The target was RNase H from Lactobacillales: MIRLYVDASTKGNPGPCGVGIVILKDQEQLQISQPLVHNYTNHEAEFIALITGLNILLEHHWENEWVSIHSDSKIVVQSIEKQYTKKPEFQKLLKGALQQLQKFPLHSLTWIPEKQNQGADHLARQALQKRLKE

The starting binder was a nanobody (VHH), numbered sequentially along its chain: QVQLVESGGGLVQAGGSLRLSCAASGYTSSINSMGWYRQAPGKERELVAGIYLSSGTTYYADSVKGRFTISRDNAKNTVYLQMNSLKPEDTAVYYCAAFVKGPDPVLYWGQGTQVTVSS

The two are predicted to dock like this:
Amino acid sequence: MIRLYVDASTKGNPGPCGVGIVILKDQEQLQISQPLVHNYTNHEAEFIALITGLNILLEHHWENEWVSIHSDSKIVVQSIEKQYTKKPEFQKLLKGALQQLQKFPLHSLTWIPEKQNQGADHLARQALQKRLKE
Amino acid sequence: QVQLVESGGGLVQAGGSLRLSCAASGYTSSINSMGWYRQAPGKERELVAGIYLSSGTTYYADSVKGRFTISRDNAKNTVYLQMNSLKPEDTAVYYCAAFVKGPDPVLYWGQGTQVTVSS
């Protein structure tokens, strides 16, 4: 079983962004703090955090595990559960996330409170600070 | 809180068939998906097949596609693995697993049932 935690941090809305990702597999832990090149809204950045986390799992060839995915974004979780968003700005990102999720035959997506996502939040804030520096 | 009991393992000739069963008990309403892992001596556990209990959507490892079929009986809280065209490389201990999604996800394990395929 793999546990994937994703979060984003944004200064302004839209503004500079960073994504934070924690992956737990067996006794291993991967921590990713990734600044984003472009400016996004906070909700767009949360979709990008999810897509980034899924792509990292694919790079490790871990798509054939039970994957438990955790996000503190209600918009991301609800949009994926419904496979729909009425917001035009999220439709491309939702489509991209759904395409990547199809590559994970055994997965779940669970909303969690921010208090339970502190590891990914810290990495996202760290990534934002790197982005602001340059 | 979830208990899993496997049955149906045994010794079979290559090309033969076996059907494994896994009955779940306890807090079974929380189970999101069930499936089968196998472990050969000196090897890591590998996920063989899985099924979502609500939708019936299935997964199969490439090594078993077209030979193995996972199915469910939700009324009995039971999943089955029909194993056809068995090969010596299918020899392993087969473990039932049940996945409970949530903030603290859990993967429950059965005790395992031996499958031995002789040439």

All structures and outcomes here were computed predictions, and none was confirmed by experiment.

The G50->T + Y59->Q + P105->K mutant was predicted to associate with the target far less readily than the starting design, which remained the baseline. Binder P105, in CDR3, had rested against target M1, R3, S68 and H70, while in CDR2, Y59 had met the target's own P105 and G50 had grazed its L106. A lysine near target R3 might be repelled, but the mutant could not be placed reliably, and no mutation could be singled out.

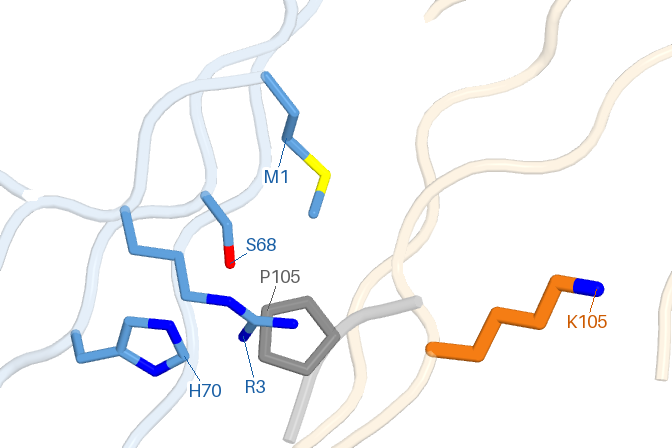
Binder P105->K beside target M1, R3, S68 and H70, with the old side chain gray, the new one orange and target residues blue. Each close-up shows one of several predicted models, with close polar atoms joined by dashes; a bond that most other predictions lack is treated as absent in the text.

Predicted affinity after F99->L stood below that of the baseline. This CDR3 phenylalanine had spanned target M1, W66, S68 and S108, whereas leucine reached only W66. Hydrogen bonds appeared elsewhere, but binder S33 and L47 lost their contacts with W66, suggesting that the broad ring also helped seat its neighbors.

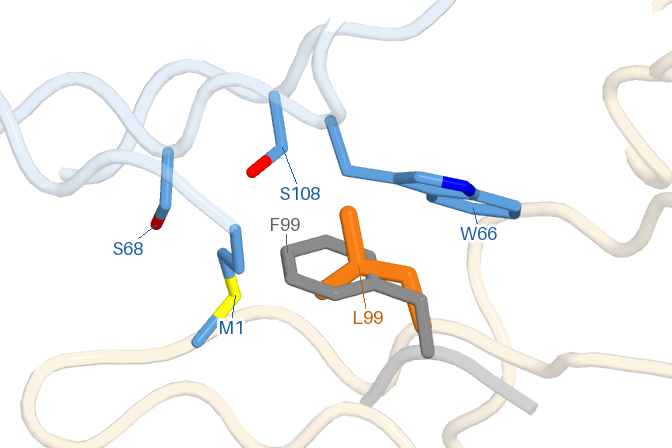
Binder F99->L with target M1, W66, S68 and S108.

With F99->I + P105->R, computed affinity was greatly diminished, and no dependable complex emerged. The original CDR3 rings had together covered a patch around target M1 and S68, which a branched isoleucine and a long, charged arginine probably fitted poorly.

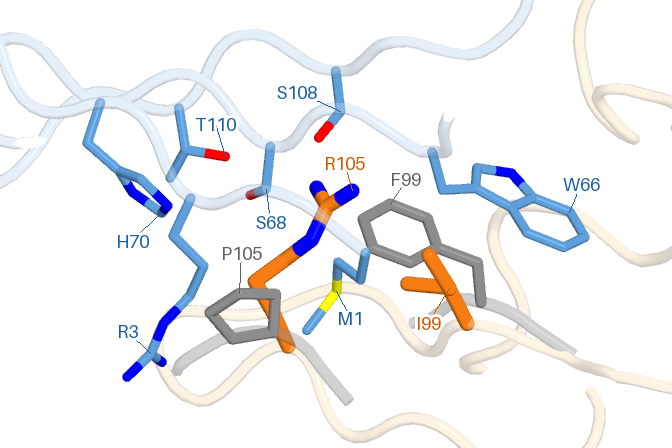
Binder F99->I + P105->R, laid onto the baseline pose, near target M1, R3, W66, S68 and H70.

The G35->L form of the binder was expected to grip the target far less tightly. This CDR1 glycine had only brushed target W66. The mutant's pose was uncertain, but a plausible inference was that the absence of a side chain had left room for the bulky tryptophan.

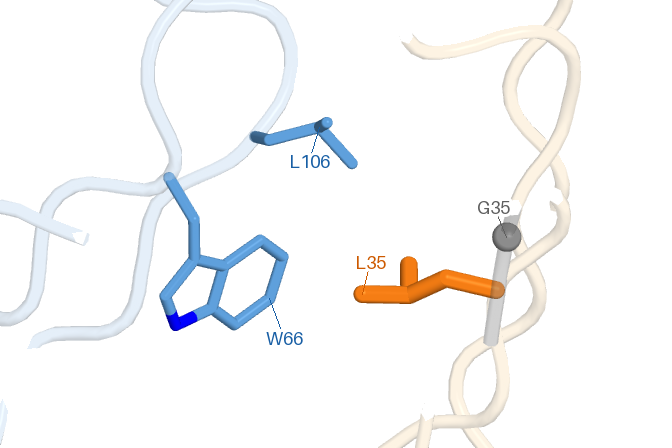
Binder G35->L with target W66 and L106.

Against the target, G102->S made for a much worse predicted binder, with no trustworthy pose. G102 in CDR3 had lain lightly against target S68, H70 and T110. Glycine permits close approaches and backbone angles that other residues resist, so even serine may have distorted the loop.

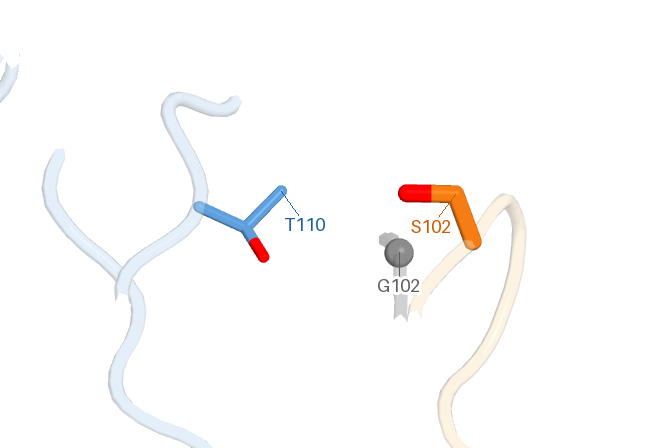
Binder G102->S beside target T110.

The Y59->L + P105->Y mutant was modelled as associating far less readily than the baseline, and its placement was unresolved. It removed the aromatic ring that had met target P105 and put a large ring where a compact proline had fitted against target R3 and H70. Either change could have spoiled the fit.

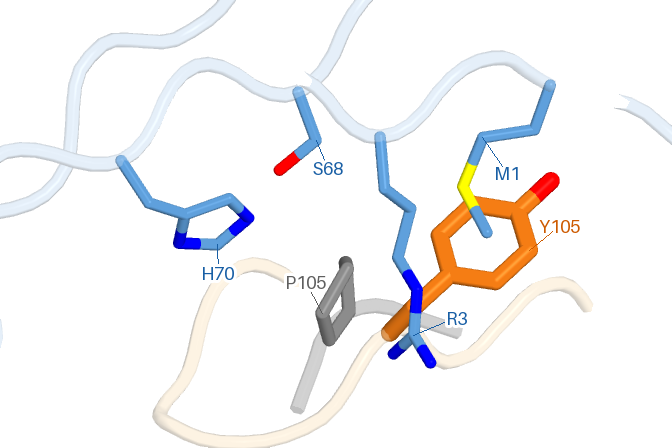
Binder P105->Y, laid onto the baseline pose, with target M1, R3, S68 and H70.

Computed affinity after Y52->M stood above that of the baseline, and this mutant became the new baseline. The CDR2 tyrosine had hydrogen-bonded to the backbone of target P105 and H107 and leaned on target P105 and L106. Methionine kept only the L106 contact. Its flexible, nonpolar chain may have suited that leucine, but the contacts alone did not explain the gain.

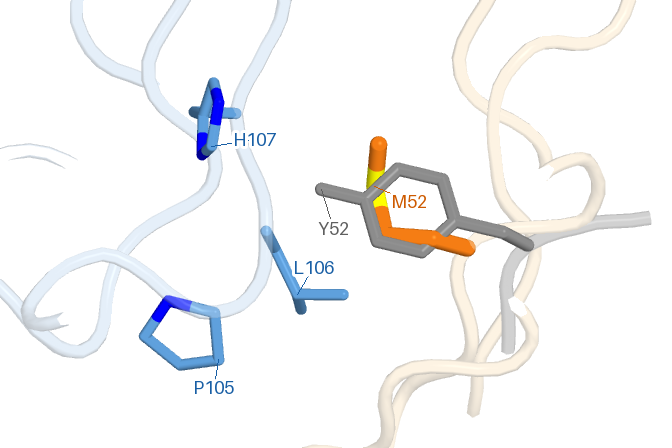
Binder Y52->M with target P105, L106 and H107.

With N32->Q + K101->P, predicted affinity improved, and both mutations joined M52 in the baseline. In CDR1, N32 had only skimmed target H107 and S108, whereas the longer glutamine hydrogen-bonded to the H107 backbone. In CDR3, proline gave up most of the lysine's contact with target S108 but may have stiffened the loop. Binder L47 also gained contact with target E65, while binder P105 lost a backbone hydrogen bond to target R3. Neither mutation could be credited separately.

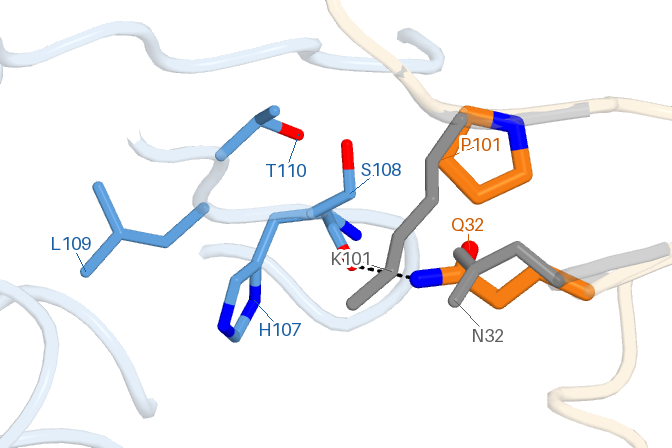
Binder N32->Q + K101->P along target H107, S108, L109 and T110.

The S33->M + P103->I + L107->A form was predicted to grip far less tightly. In CDR1, methionine replaced the serine's hydrogen bond to target W66 with packing against W66, L106 and H107. In CDR3, isoleucine met target I112 and Q116 where proline had met T110 and I112, and alanine fell short of the leucine's partners, target M1 and W66. Binder Q32 also lost its hydrogen bond, and L47 its hold on target E65 and W66, suggesting a loosened fit around the tryptophan.

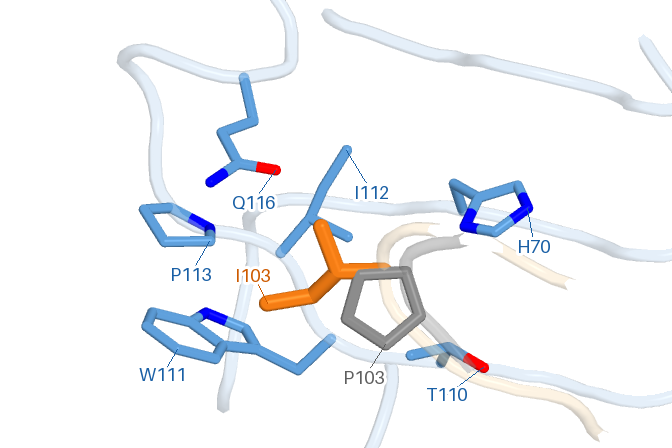
Binder P103->I with target H70, T110, I112 and Q116.

Against the target, P101->G + G102->N made for a far worse binder in the prediction, without a reliable pose. Both CDR3 residues had made only glancing contacts, near target S108 and T110, so altered loop shape seemed a likelier cause than lost packing.

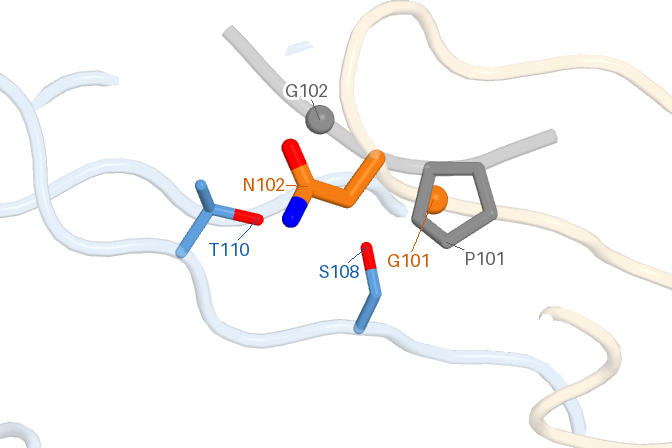
Binder P101->G + G102->N with target S108 and T110.

The F99->I + G102->N + P103->Q mutant was expected to associate far less readily than the baseline, and no convincing complex was found. CDR3 had given up its ring against target W66, its glycine, and its proline against target T110 and I112. Substitutions at 99 and 102 had each been costly alone, so several causes were plausible.

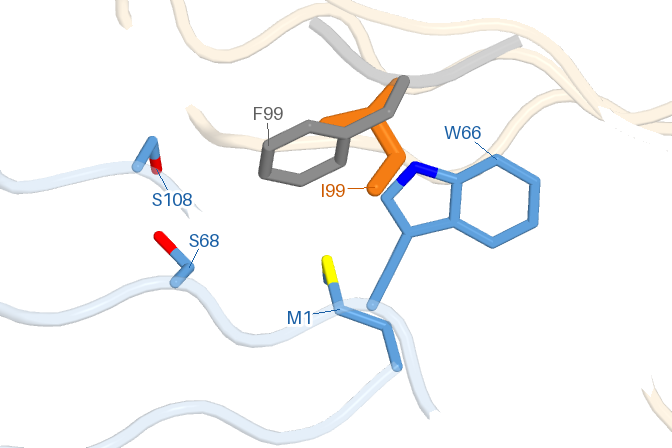
Binder F99->I, laid onto the baseline pose, with target M1, W66, S68 and S108.

Modelled affinity after P101->S + P103->A stood below that of the baseline. Serine grazed target S108 much as proline had, but alanine only brushed target T110, I112 and their neighbors, where P103 had packed. Binder Q32 lost its bond to target H107, and binder F99 its contact with S108. Removing both prolines may have slackened CDR3.

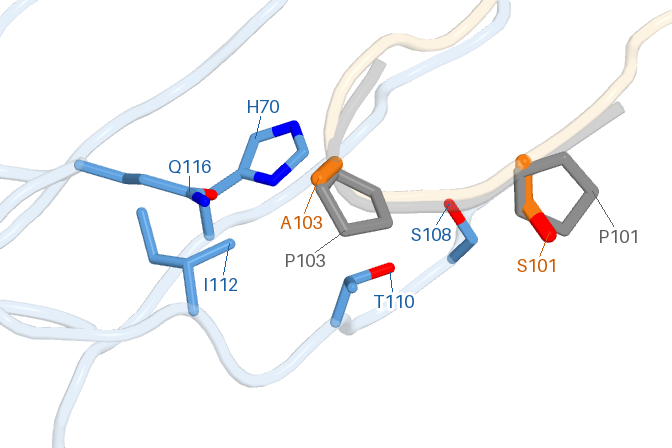
Binder P101->S + P103->A with target H70, S108, T110, I112 and Q116.

With G35->D + F99->Q + G102->L, predicted affinity fell steeply, and the binder's position was uncertain. Judged from the baseline, these mutations would have put a charge beside target W66, swapped its aromatic partner for a polar amide, and crowded CDR3 near target T110.

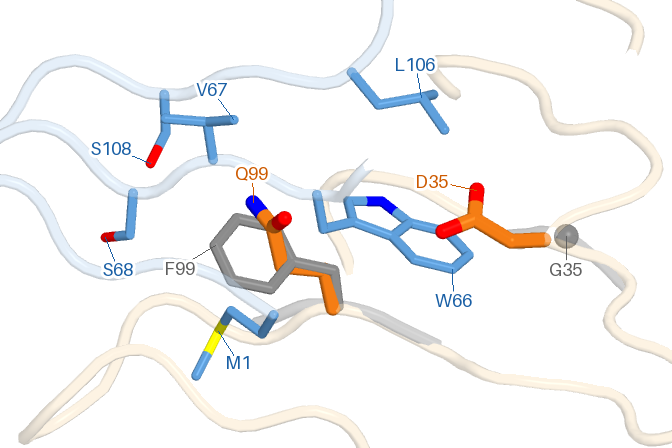
Binder G35->D + F99->Q, laid onto the baseline pose, near target M1, W66, S68, L106 and S108.

The G35->A + P105->N form was computed to grip far less tightly and had no well-defined pose. Even a methyl group may have crowded target W66, or asparagine may have failed to replace the proline ring against target M1, R3, S68 and H70.

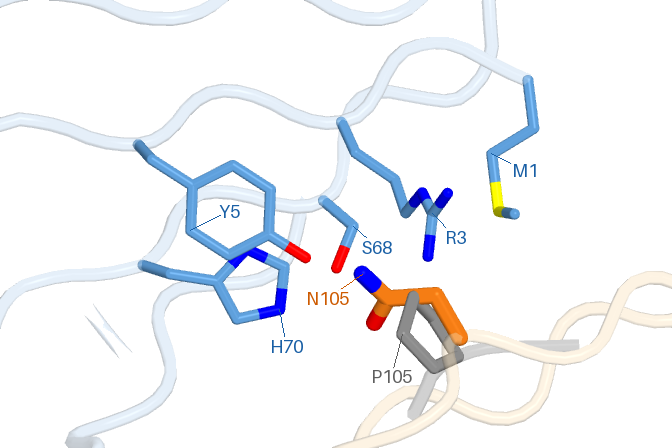
Binder P105->N, laid onto the baseline pose, with target M1, R3, Y5, S68 and H70.

Against the target, F99->Y + P103->N made for a much poorer predicted binder that could not be positioned with confidence. Tyrosine added a hydroxyl to the ring lying among target M1, W66, S68 and S108, and asparagine put an amide where proline had met target I112. Burying unpartnered polar groups is costly, which might have mattered at either site.

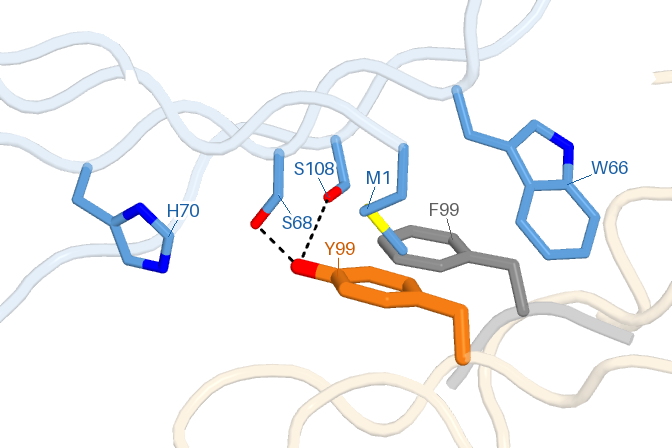
Binder F99->Y with target M1, W66, S68, H70 and S108.

The S33->L + T57->Y mutant was predicted to associate far less readily than the baseline. Leucine traded the serine's hydrogen bond to target W66 for packing against W66 and L106, and the CDR2 tyrosine reached target P105 where threonine had made no lasting contact. However, binder Q32, L47 and F99 lost contacts with target H107, E65 and S108, respectively. The Q32 and L47 losses echoed the mutant carrying M33, suggesting that bulk at 33 shifted the binder.

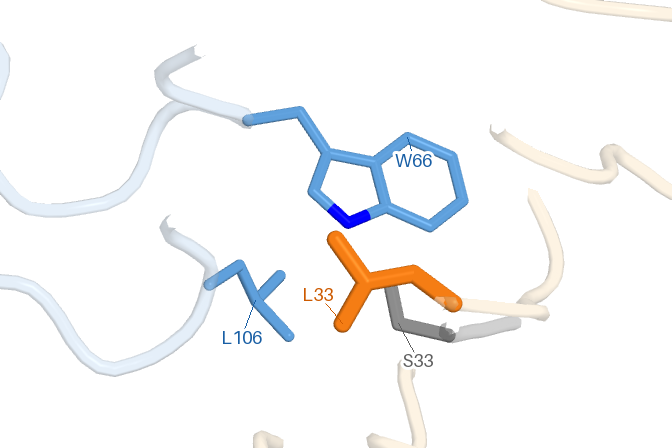
Binder S33->L with target W66 and L106.

Computed affinity after T28->V + M52->Y + T57->N stood above that of the baseline, and all three mutations were kept. The restored Y52 regained its hydrogen bonds to the backbone of target P105 and H107 and its packing against P105. Binder positions 28 in CDR1 and 57 in CDR2 made no persistent contact before or after. Because methionine had earlier outperformed tyrosine, those bonds alone could not explain the gain: the preference at 52 may have depended on the surrounding mutations, or V28 and N57 may have acted indirectly.

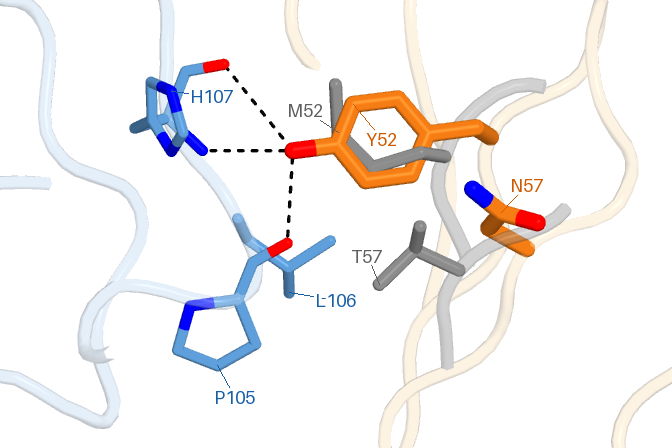
Binder M52->Y + T57->N with target P105, L106 and H107.

That mutant was the best design overall, with a confidently modelled interface and far better predicted binding than the start. It carried T28->V + N32->Q + T57->N + K101->P: QVQLVESGGGLVQAGGSLRLSCAASGYVSSIQSMGWYRQAPGKERELVAGIYLSSGNTYYADSVKGRFTISRDNAKNTVYLQMNSLKPEDTAVYYCAAFVPGPDPVLYWGQGTQVTVSS

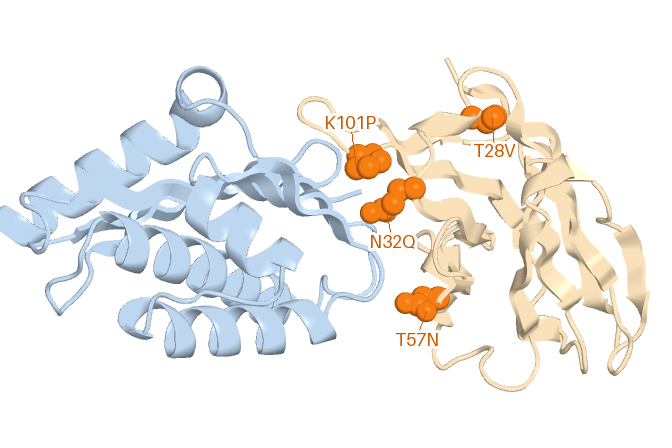
The whole final complex, with the target pale blue, the binder pale orange and side chains that differ from the start as orange spheres.

The predictions favored a binder that enclosed target W66 with nonpolar and aromatic side chains: framework Y37 and L47, and CDR3 A97, F99 and L107. Beside these, they favored a small hydrogen-bonding serine at binder position 33 and glycine at 35. Phenylalanine outperformed leucine at 99, and no combination that replaced it helped. Further along CDR3, the preferred pattern was G102 with compact prolines, P103 against target T110 and I112 and P105 against target M1, R3, S68 and H70, although those prolines were only ever changed alongside other residues.

Around this core, the favored design reached the target's backbone at P105 and H107 through Y52 and Q32, the latter introduced together with P101, and methionine was also accommodated at 52. Binder Y59 lay against target P105 and L106 and hydrogen-bonded to N64, while binder Y37 bonded to target E65 and binder R45 formed a salt bridge with target D26, though none of these was tested alone. The predictions disfavored side chains at binder positions 35 and 102, and combinations that enlarged S33 or put charged, polar or bulky residues in place of the contacting CDR3 prolines.